Interviewer: The target is the bacterial large ribosomal subunit protein bL21: MIFKGTIMLAVFENGSKQYKVSVGDLIKIDQIDSPEGSKISFDKILMAFDDKNTELNSTKLSKMKVTGTIKRHGKHKKISVIKFKRRKHYMRSHGHKQSFTEIKIESIK

The starting nanobody, numbered sequentially along its chain, is: QLQLVESGGGLVQAGGSMRLSCAASRNIDDYSVGWHRQAPGKQRELVANIEGHMWIYADSVKGRFTISRDNTKNTVYLQMNSLKVEDTAVYYCAARLGGYGRKYWGQGTQVTVSS

Computed backbone of the complex, before any changes:
């Protein structure tokens, strides 16, 4: 539904992290156990700005949601961890990947 | 420890509406809570979930189903609109306290959508 005063930017909080988003953005959040194609919404909106760059008041924020679609799950770039077992005189390299869920932002209302 | 009791299931015509309730035996404010369903011969699948300020819907039900909670009653609801025959399943309430890994399930409530 089109309404007067399109929201151009919002900041929401999830999992102690904040995300600055506009419609169409792809963002990565900590992985969640939901299939690709699932619709996801966030309702803890910290700030939002309309198409005239006017900040919305807290009453409007409390009624807003940022909605998106889960596009994929993946792992961040490897963080190489090298461990030495001195008594056995060999070296091991372990990759540790942080898992994420990629979300396309579909609406901010 | 945590007990979940579903209610509200039954028979409904395609295109109709139905509201499921899941009453918890204790406060569930800190739980990830939601609904799963299992149709005959199929695996149990996520329908909708609330985790803090994050809301999730399966693609097949987005726009038709609405999950909500009433923390004062320790109850989670699933409002199902525009029901389709393919929505026929046993619906289960589930809850998980973050970081613990254990998931609690209700006994299930049958939803049957007739054409």
């Amino acid at each position: 539904m089109i309404f007067k005063g399109t929201i151009m930017l919002a900041v929401f909080e999830n999992g102690s992290k904040q995300y600055k988003v506009s419609v169409g953005d792809l963002i990565k959040i900590d992985q969640i156990d939901s299939p690709e194609g699932s619709k996801i919404s966030f309702d803890k909106i910290l700030m939002a700005f309309d198409d005239k760059n006017t900040e919305l008041n807290s009453t409007k924020l409390s009624k807003m949601k940022v909605t998106g679609t889960i596009k994929r799950h993946g792992k961040h770039k490897k963080i190489s961890v090298i461990k030495f077992k001195r008594r056995k005189h060999y070296m091991r390299s372990h990759g540790h990947k942080q898992s994420f869920t990629e979300i396309k932002i579909e609406s901010i209302k | 420890q945590l007990q979940l009791v579903e209610s509200g299931g039954g028979l409904v015509q395609a295109g109709g509406s139905m509201r499921l309730s899941c009453a918890a035996s204790r406060n569930i404010d800190d739980y990830s809570v939601g609904w799963h369903r299992q149709a005959p011969g199929k695996q149990r699948e996520l329908v909708a979930n609330i985790e803090g300020h994050m809301w999730i819907y399966a693609d097949s039900v987005k726009g038709r189903f609405t999950i909500s909670r009433d923390n004062t009653k320790n109850t989670v609801y699933l409002q199902m609109n525009s029901l389709k025959v393919e929505d026929t399943a046993v619906y289960y309430c589930a809850a998980r306290l973050g970081g613990y890994g254990r998931k609690y399930w209700g006994q299930g409530t049958q939803v049957t959508v007739s054409s």

Designer: Every structure and every verdict on binding here comes from prediction, not measurement.

Interviewer: How is the thermodynamic favourability of binding affected by I56F, in the binder's CDR2?

Designer: It is predicted to go down sharply. Isoleucine rests against the target's S34 and I40, whereas phenylalanine yields no reliable model of the complex. The ring may be too bulky for this spot. The starting sequence remains the working design.

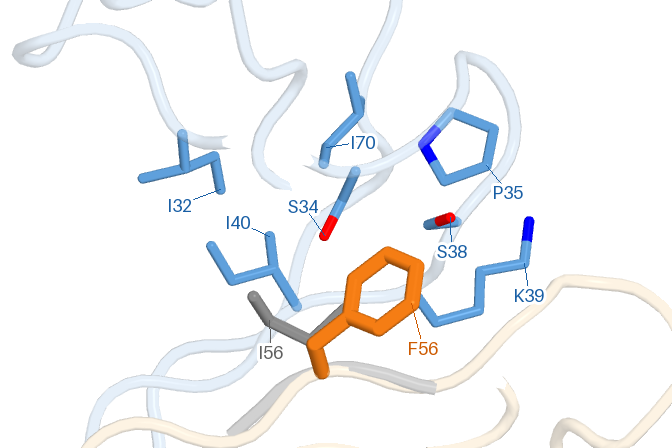
I56F laid onto the earlier design's pose, with the old side chain gray, the new one orange and target residues including S34 and I40 blue. Dashes in these pictures mark polar contacts in a single prediction; the description keeps to bonds found in a majority of the models.

Interviewer: Does W55Y, next door, leave the target bound more firmly than the working design does?

Designer: Yes, more firmly, by prediction. Both residues make a backbone hydrogen bond with the target's S41, and both touch and hydrogen-bond to its D43. Tyrosine gives up packing against that serine, so the contacts don't explain the gain. Y55 joins the working design.

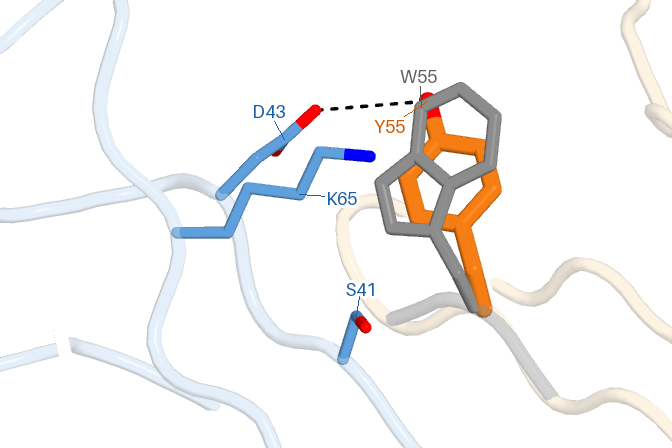
W55Y with target residues S41, D43 and K65.

Interviewer: What happens to binding when the binder carries Y57W, also in CDR2?

Designer: Predicted binding improves greatly. Tyrosine offers only a backbone hydrogen bond to the target's K39. Tryptophan keeps it and lies across the target's strand residues K39, I40, S41 and T67. The broader ring presumably buries more surface, outweighing a new close approach of like charges, binder K62 and target K39. W57 is kept.

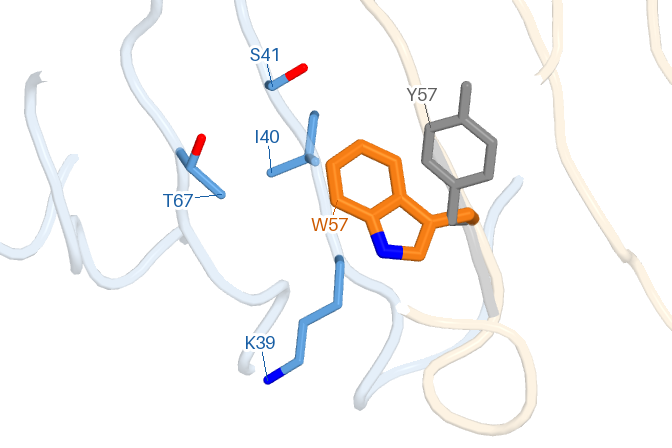
Y57W with target residues K39, I40, S41 and T67.

Interviewer: What is the net effect when the working design is altered to give the W57R variant?

Designer: A large net loss in computed binding. The backbone bond survives, but all the ring's packing disappears, and binder D59 no longer packs against target K39. A flexible, positive side chain seems a poor substitute for a flat ring beside that lysine.

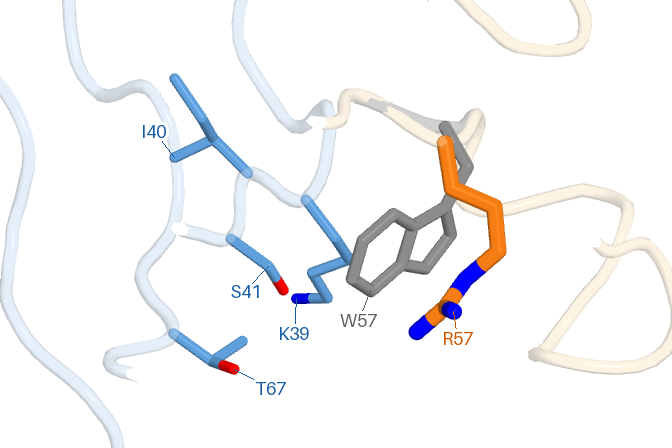
W57R with target residues K39, I40, S41 and T67.

Interviewer: Should I expect G99L, in CDR3, to leave binding intact, or change it?

Designer: Expect a change for the better. Glycine has no lasting contact with the target, while leucine reaches Q31 and D33 in a target loop. That added surface probably more than offsets a lost contact between binder I56 and target I32. L99 is carried forward.

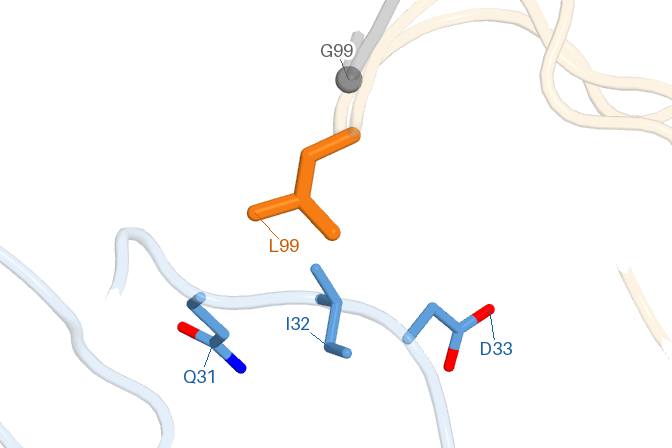
G99L with target residues Q31, I32 and D33.

Interviewer: How does I56M affect the favourability of binding?

Designer: It goes down in the prediction. Methionine still touches the target's I40 but trades its S34 for I32. The site may prefer a compact, branched side chain to a long, flexible one, and the working design keeps isoleucine.

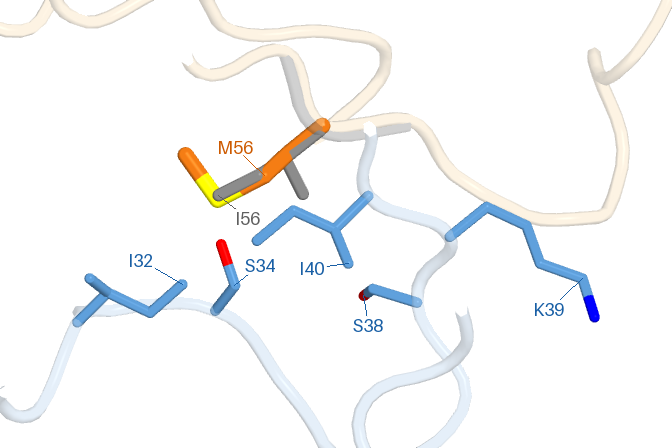
I56M with target residues including I32, S34 and I40.

Interviewer: I'm curious whether M54N, in CDR2, leaves the target bound more firmly.

Designer: No, far less firmly, as modelled. Methionine sits against a hydrophobic patch formed by the target's I32, I40 and F42. Asparagine hydrogen-bonds to target N14 but lets go of I32, and the binder's H53 loses its hydrogen bonds and packing with target D43. A short polar group apparently suits the patch badly and unsettles its neighbour.

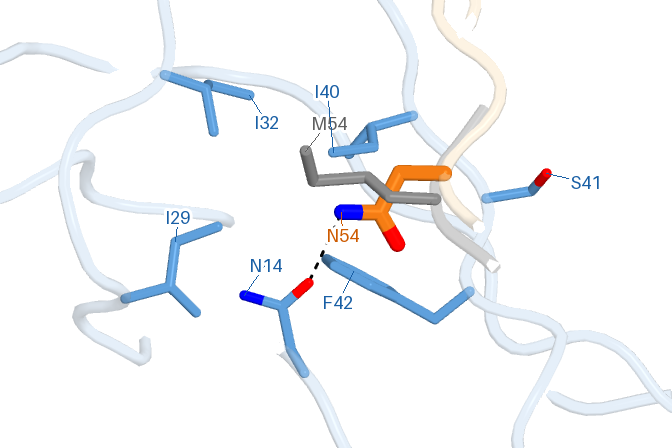
M54N with target residues including N14, I32, I40 and F42.

Interviewer: What happens to binding with W57Y, which restores the tyrosine?

Designer: Binding is predicted to deteriorate. The backbone bond to target K39 remains, but the packing across the target's K39, I40, S41 and T67 goes. Binder K62 no longer crowds the target lysine, yet that relief evidently doesn't make up for the larger ring. Tryptophan stays.

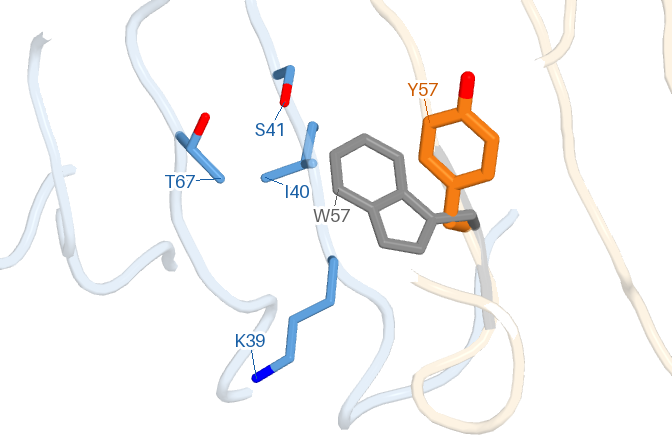
W57Y with target residues K39, I40, S41 and T67.

Interviewer: What is the net effect of the replacement M54T?

Designer: A net loss in predicted binding. Threonine hydrogen-bonds to the target's N14 and retains I40 and F42, but misses I32. The binder's I56 picks up that contact, while its D59 loses a salt bridge to target K39. Again, a new hydrogen bond seems not to repay the loss of methionine's fit.

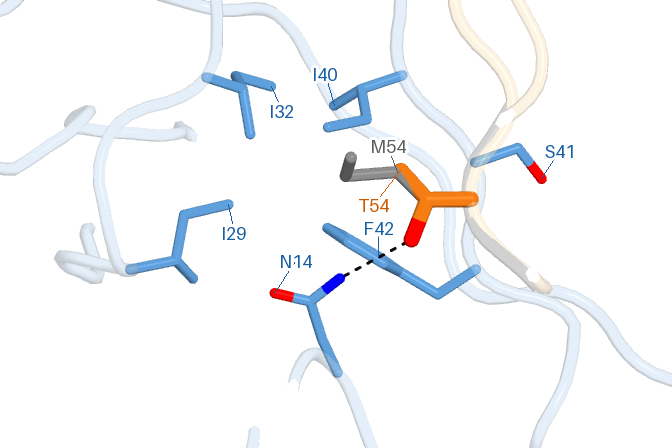
M54T with target residues including N14, I32, I40 and F42.

Interviewer: Should I expect M54V to leave binding intact, or change it?

Designer: The predicted change is for the worse. Valine is hydrophobic and still meets the target's I40 and F42, but falls short of I32. Being nonpolar doesn't appear to be enough here.

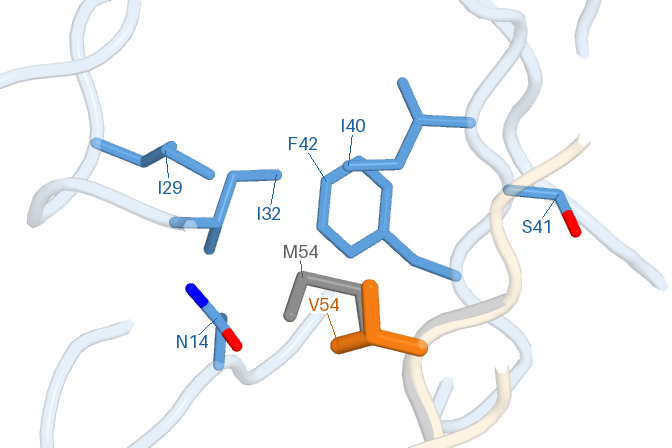
M54V with target residues including I32, I40 and F42.

Interviewer: How is the favourability of binding affected by H53K, in CDR2?

Designer: It falls steeply in the prediction. Like histidine, lysine makes a backbone bond with the target's D43 and touches D43 and K44. But histidine's additional hydrogen bond to the aspartate is lost, as is the one from binder Y55. A positive charge near an acid sounds attractive, yet hydrogen-bond geometry probably matters more.

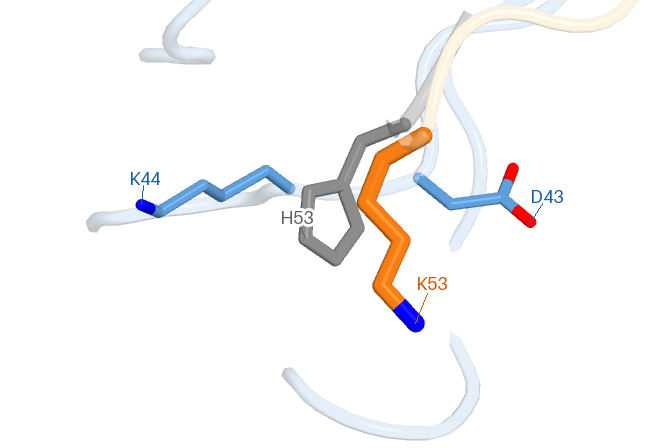
H53K with target residues D43 and K44.

Interviewer: Does M54R hold the target more firmly than the working design does?

Designer: No, less firmly, according to the model. Arginine reaches the target's I32, I40 and F42, as methionine does, and adds a hydrogen bond to its N14. The likely cost is placing a charge against a hydrophobic patch.

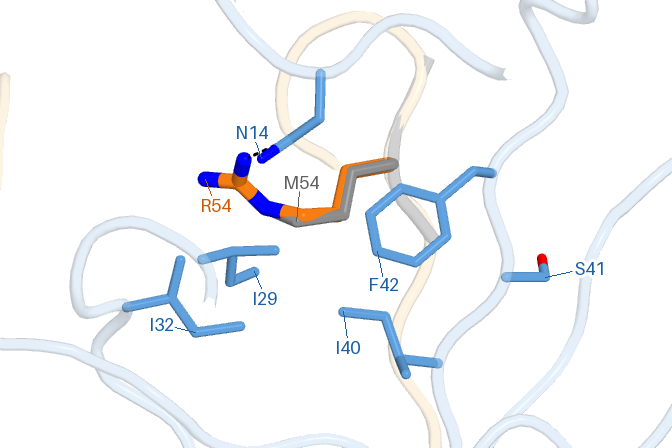
M54R with target residues including N14, I32, I40 and F42.

Interviewer: What happens when the binder carries I56V?

Designer: Predicted binding stays about level. Valine keeps target I40 and loses S34, and binder W57 slips away from target T67. Valine shares isoleucine's compact, branched shape, which may be why it is tolerated. With no clear gain, I56 stays.

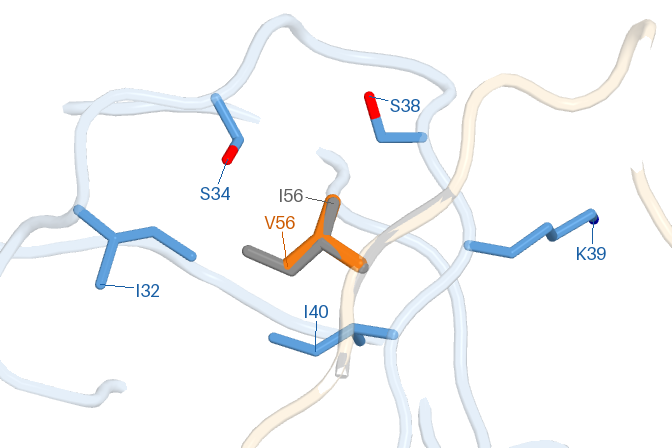
I56V with target residues including S34 and I40.

Interviewer: What is the net effect of altering the working design with H53E?

Designer: A large net loss in modelled binding. Histidine's bonds to target D43 vanish, and glutamate only grazes the surrounding surface. The hydrogen bond from binder Y55 to that aspartate and the salt bridge from binder D59 to target K39 also go. Repulsion between the glutamate and the aspartate is a plausible cause.

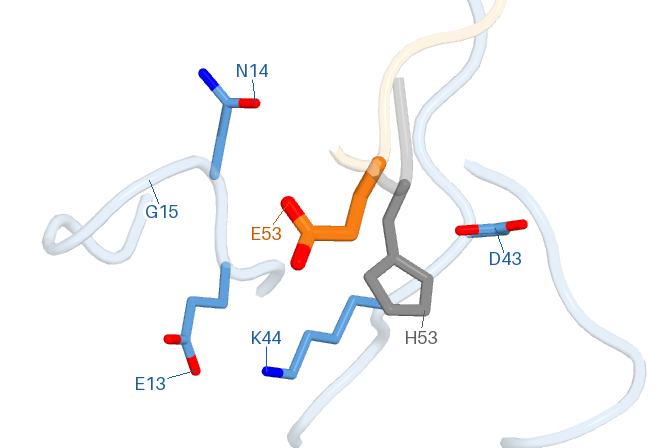
H53E with target residues E13, N14, G15, D43 and K44.

Interviewer: Should I expect Y55F to leave binding intact, or change it?

Designer: Expect it to stay essentially intact. Removing the hydroxyl removes a hydrogen bond to target D43, but the ring still leans on that residue and the backbone still pairs with target S41. This suggests the hydroxyl contributes little. The working design retains tyrosine.

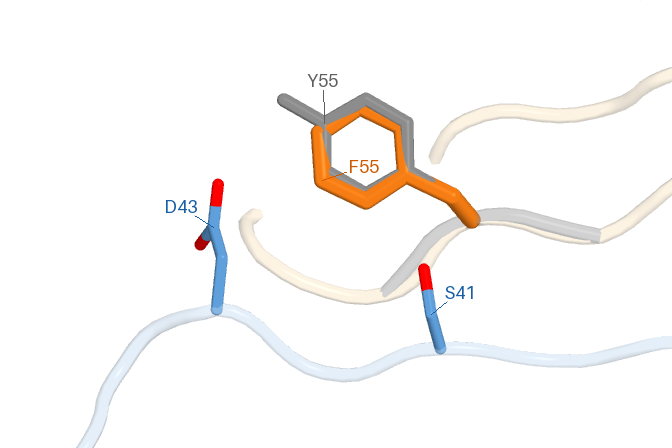
Y55F with target residues S41 and D43.

Interviewer: How does I56W affect the thermodynamic favourability of binding?

Designer: It is computed to drop a long way. Where isoleucine nestles against the target's S34 and I40, tryptophan leaves the binder without a trustworthy placement. As with phenylalanine, I infer there is too little room for a ring.

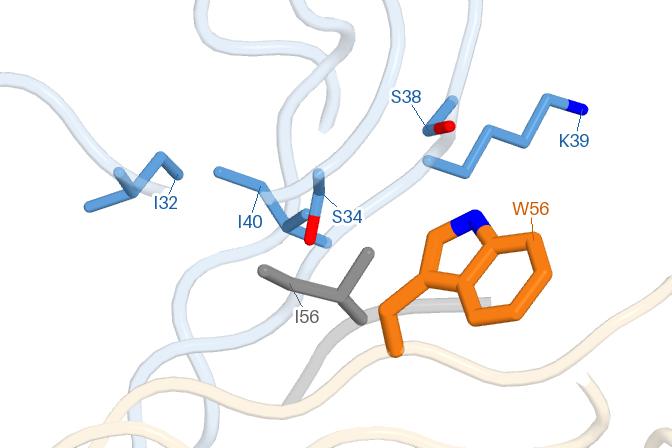
I56W with target residues including I32, S34 and I40.

Interviewer: I'd like to know whether M54L leaves the target bound more firmly.

Designer: No, much less firmly in the prediction. Leucine touches the same target residues as methionine, I32, I40 and F42, so the contacts don't account for this step. Perhaps methionine's unbranched chain adopts a shape that leucine cannot.

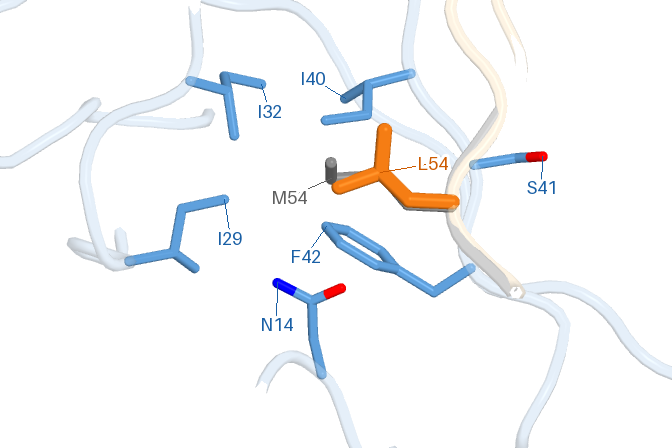
M54L with target residues including I32, I40 and F42.

Interviewer: What happens to binding with M54G?

Designer: It is expected to deteriorate severely, and no dependable bound arrangement emerges. Glycine has no side chain to cover the target's I32, I40 and F42, and it may also loosen the CDR2 backbone. Methionine stays.

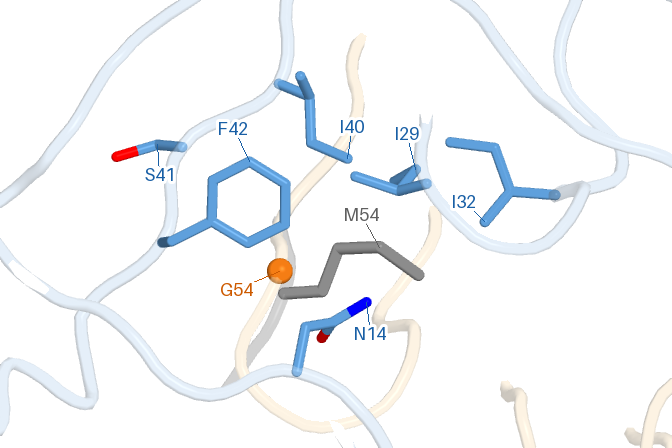
M54G with target residues including I32, I40 and F42.

Interviewer: What is the net effect of K103R, in CDR3?

Designer: No appreciable net effect is predicted. Lysine and arginine each form a salt bridge with the target's D33, so either positive side chain seems to serve. Lysine is retained.

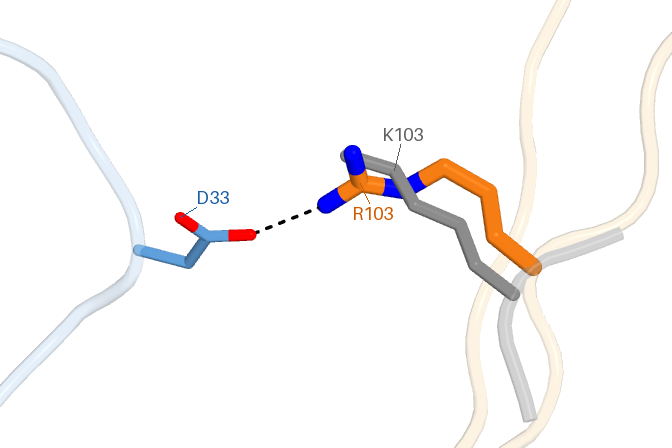
K103R with target residue D33.

Interviewer: Which design ranks highest overall?

Designer: The one carrying W55Y, Y57W and G99L. It is predicted to bind far better than the start, and its interface is modelled with confidence. Its sequence is: QLQLVESGGGLVQAGGSMRLSCAASRNIDDYSVGWHRQAPGKQRELVANIEGHMYIWADSVKGRFTISRDNTKNTVYLQMNSLKVEDTAVYYCAARLGLYGRKYWGQGTQVTVSS

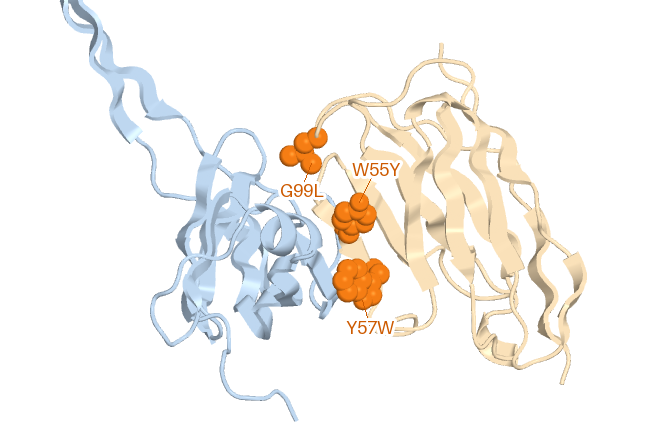
The whole final complex, with the target pale blue, the binder pale orange and the side chains that differ from the start as orange spheres.

Interviewer: What does this target want from a binder?

Designer: The predictions favour a CDR2 that runs alongside a target strand, with binder positions 53, 55 and 57 making backbone hydrogen bonds to the target's D43, S41 and K39 respectively. Histidine is preferred at 53, where it makes a further bond to the aspartate. Tyrosine or phenylalanine suits 55, and tryptophan at 57 spreads over the strand surface. Between them, methionine at 54 covers the target's I32, I40 and F42, and 56 takes a compact isoleucine or valine.

In CDR3, they favour leucine over glycine at 99, against the target's Q31 and D33. That aspartate also forms salt bridges with binder R96 and with lysine or arginine at 103, while framework D59 pairs with target K39. Binder R96 and D59 are never varied, so their importance is uncertain.

The predictions argue against lysine or glutamate at 53, aromatic rings or methionine at 56, and arginine or tyrosine at 57. At 54, every replacement tried falls short of methionine, even those that keep its contacts or add a hydrogen bond.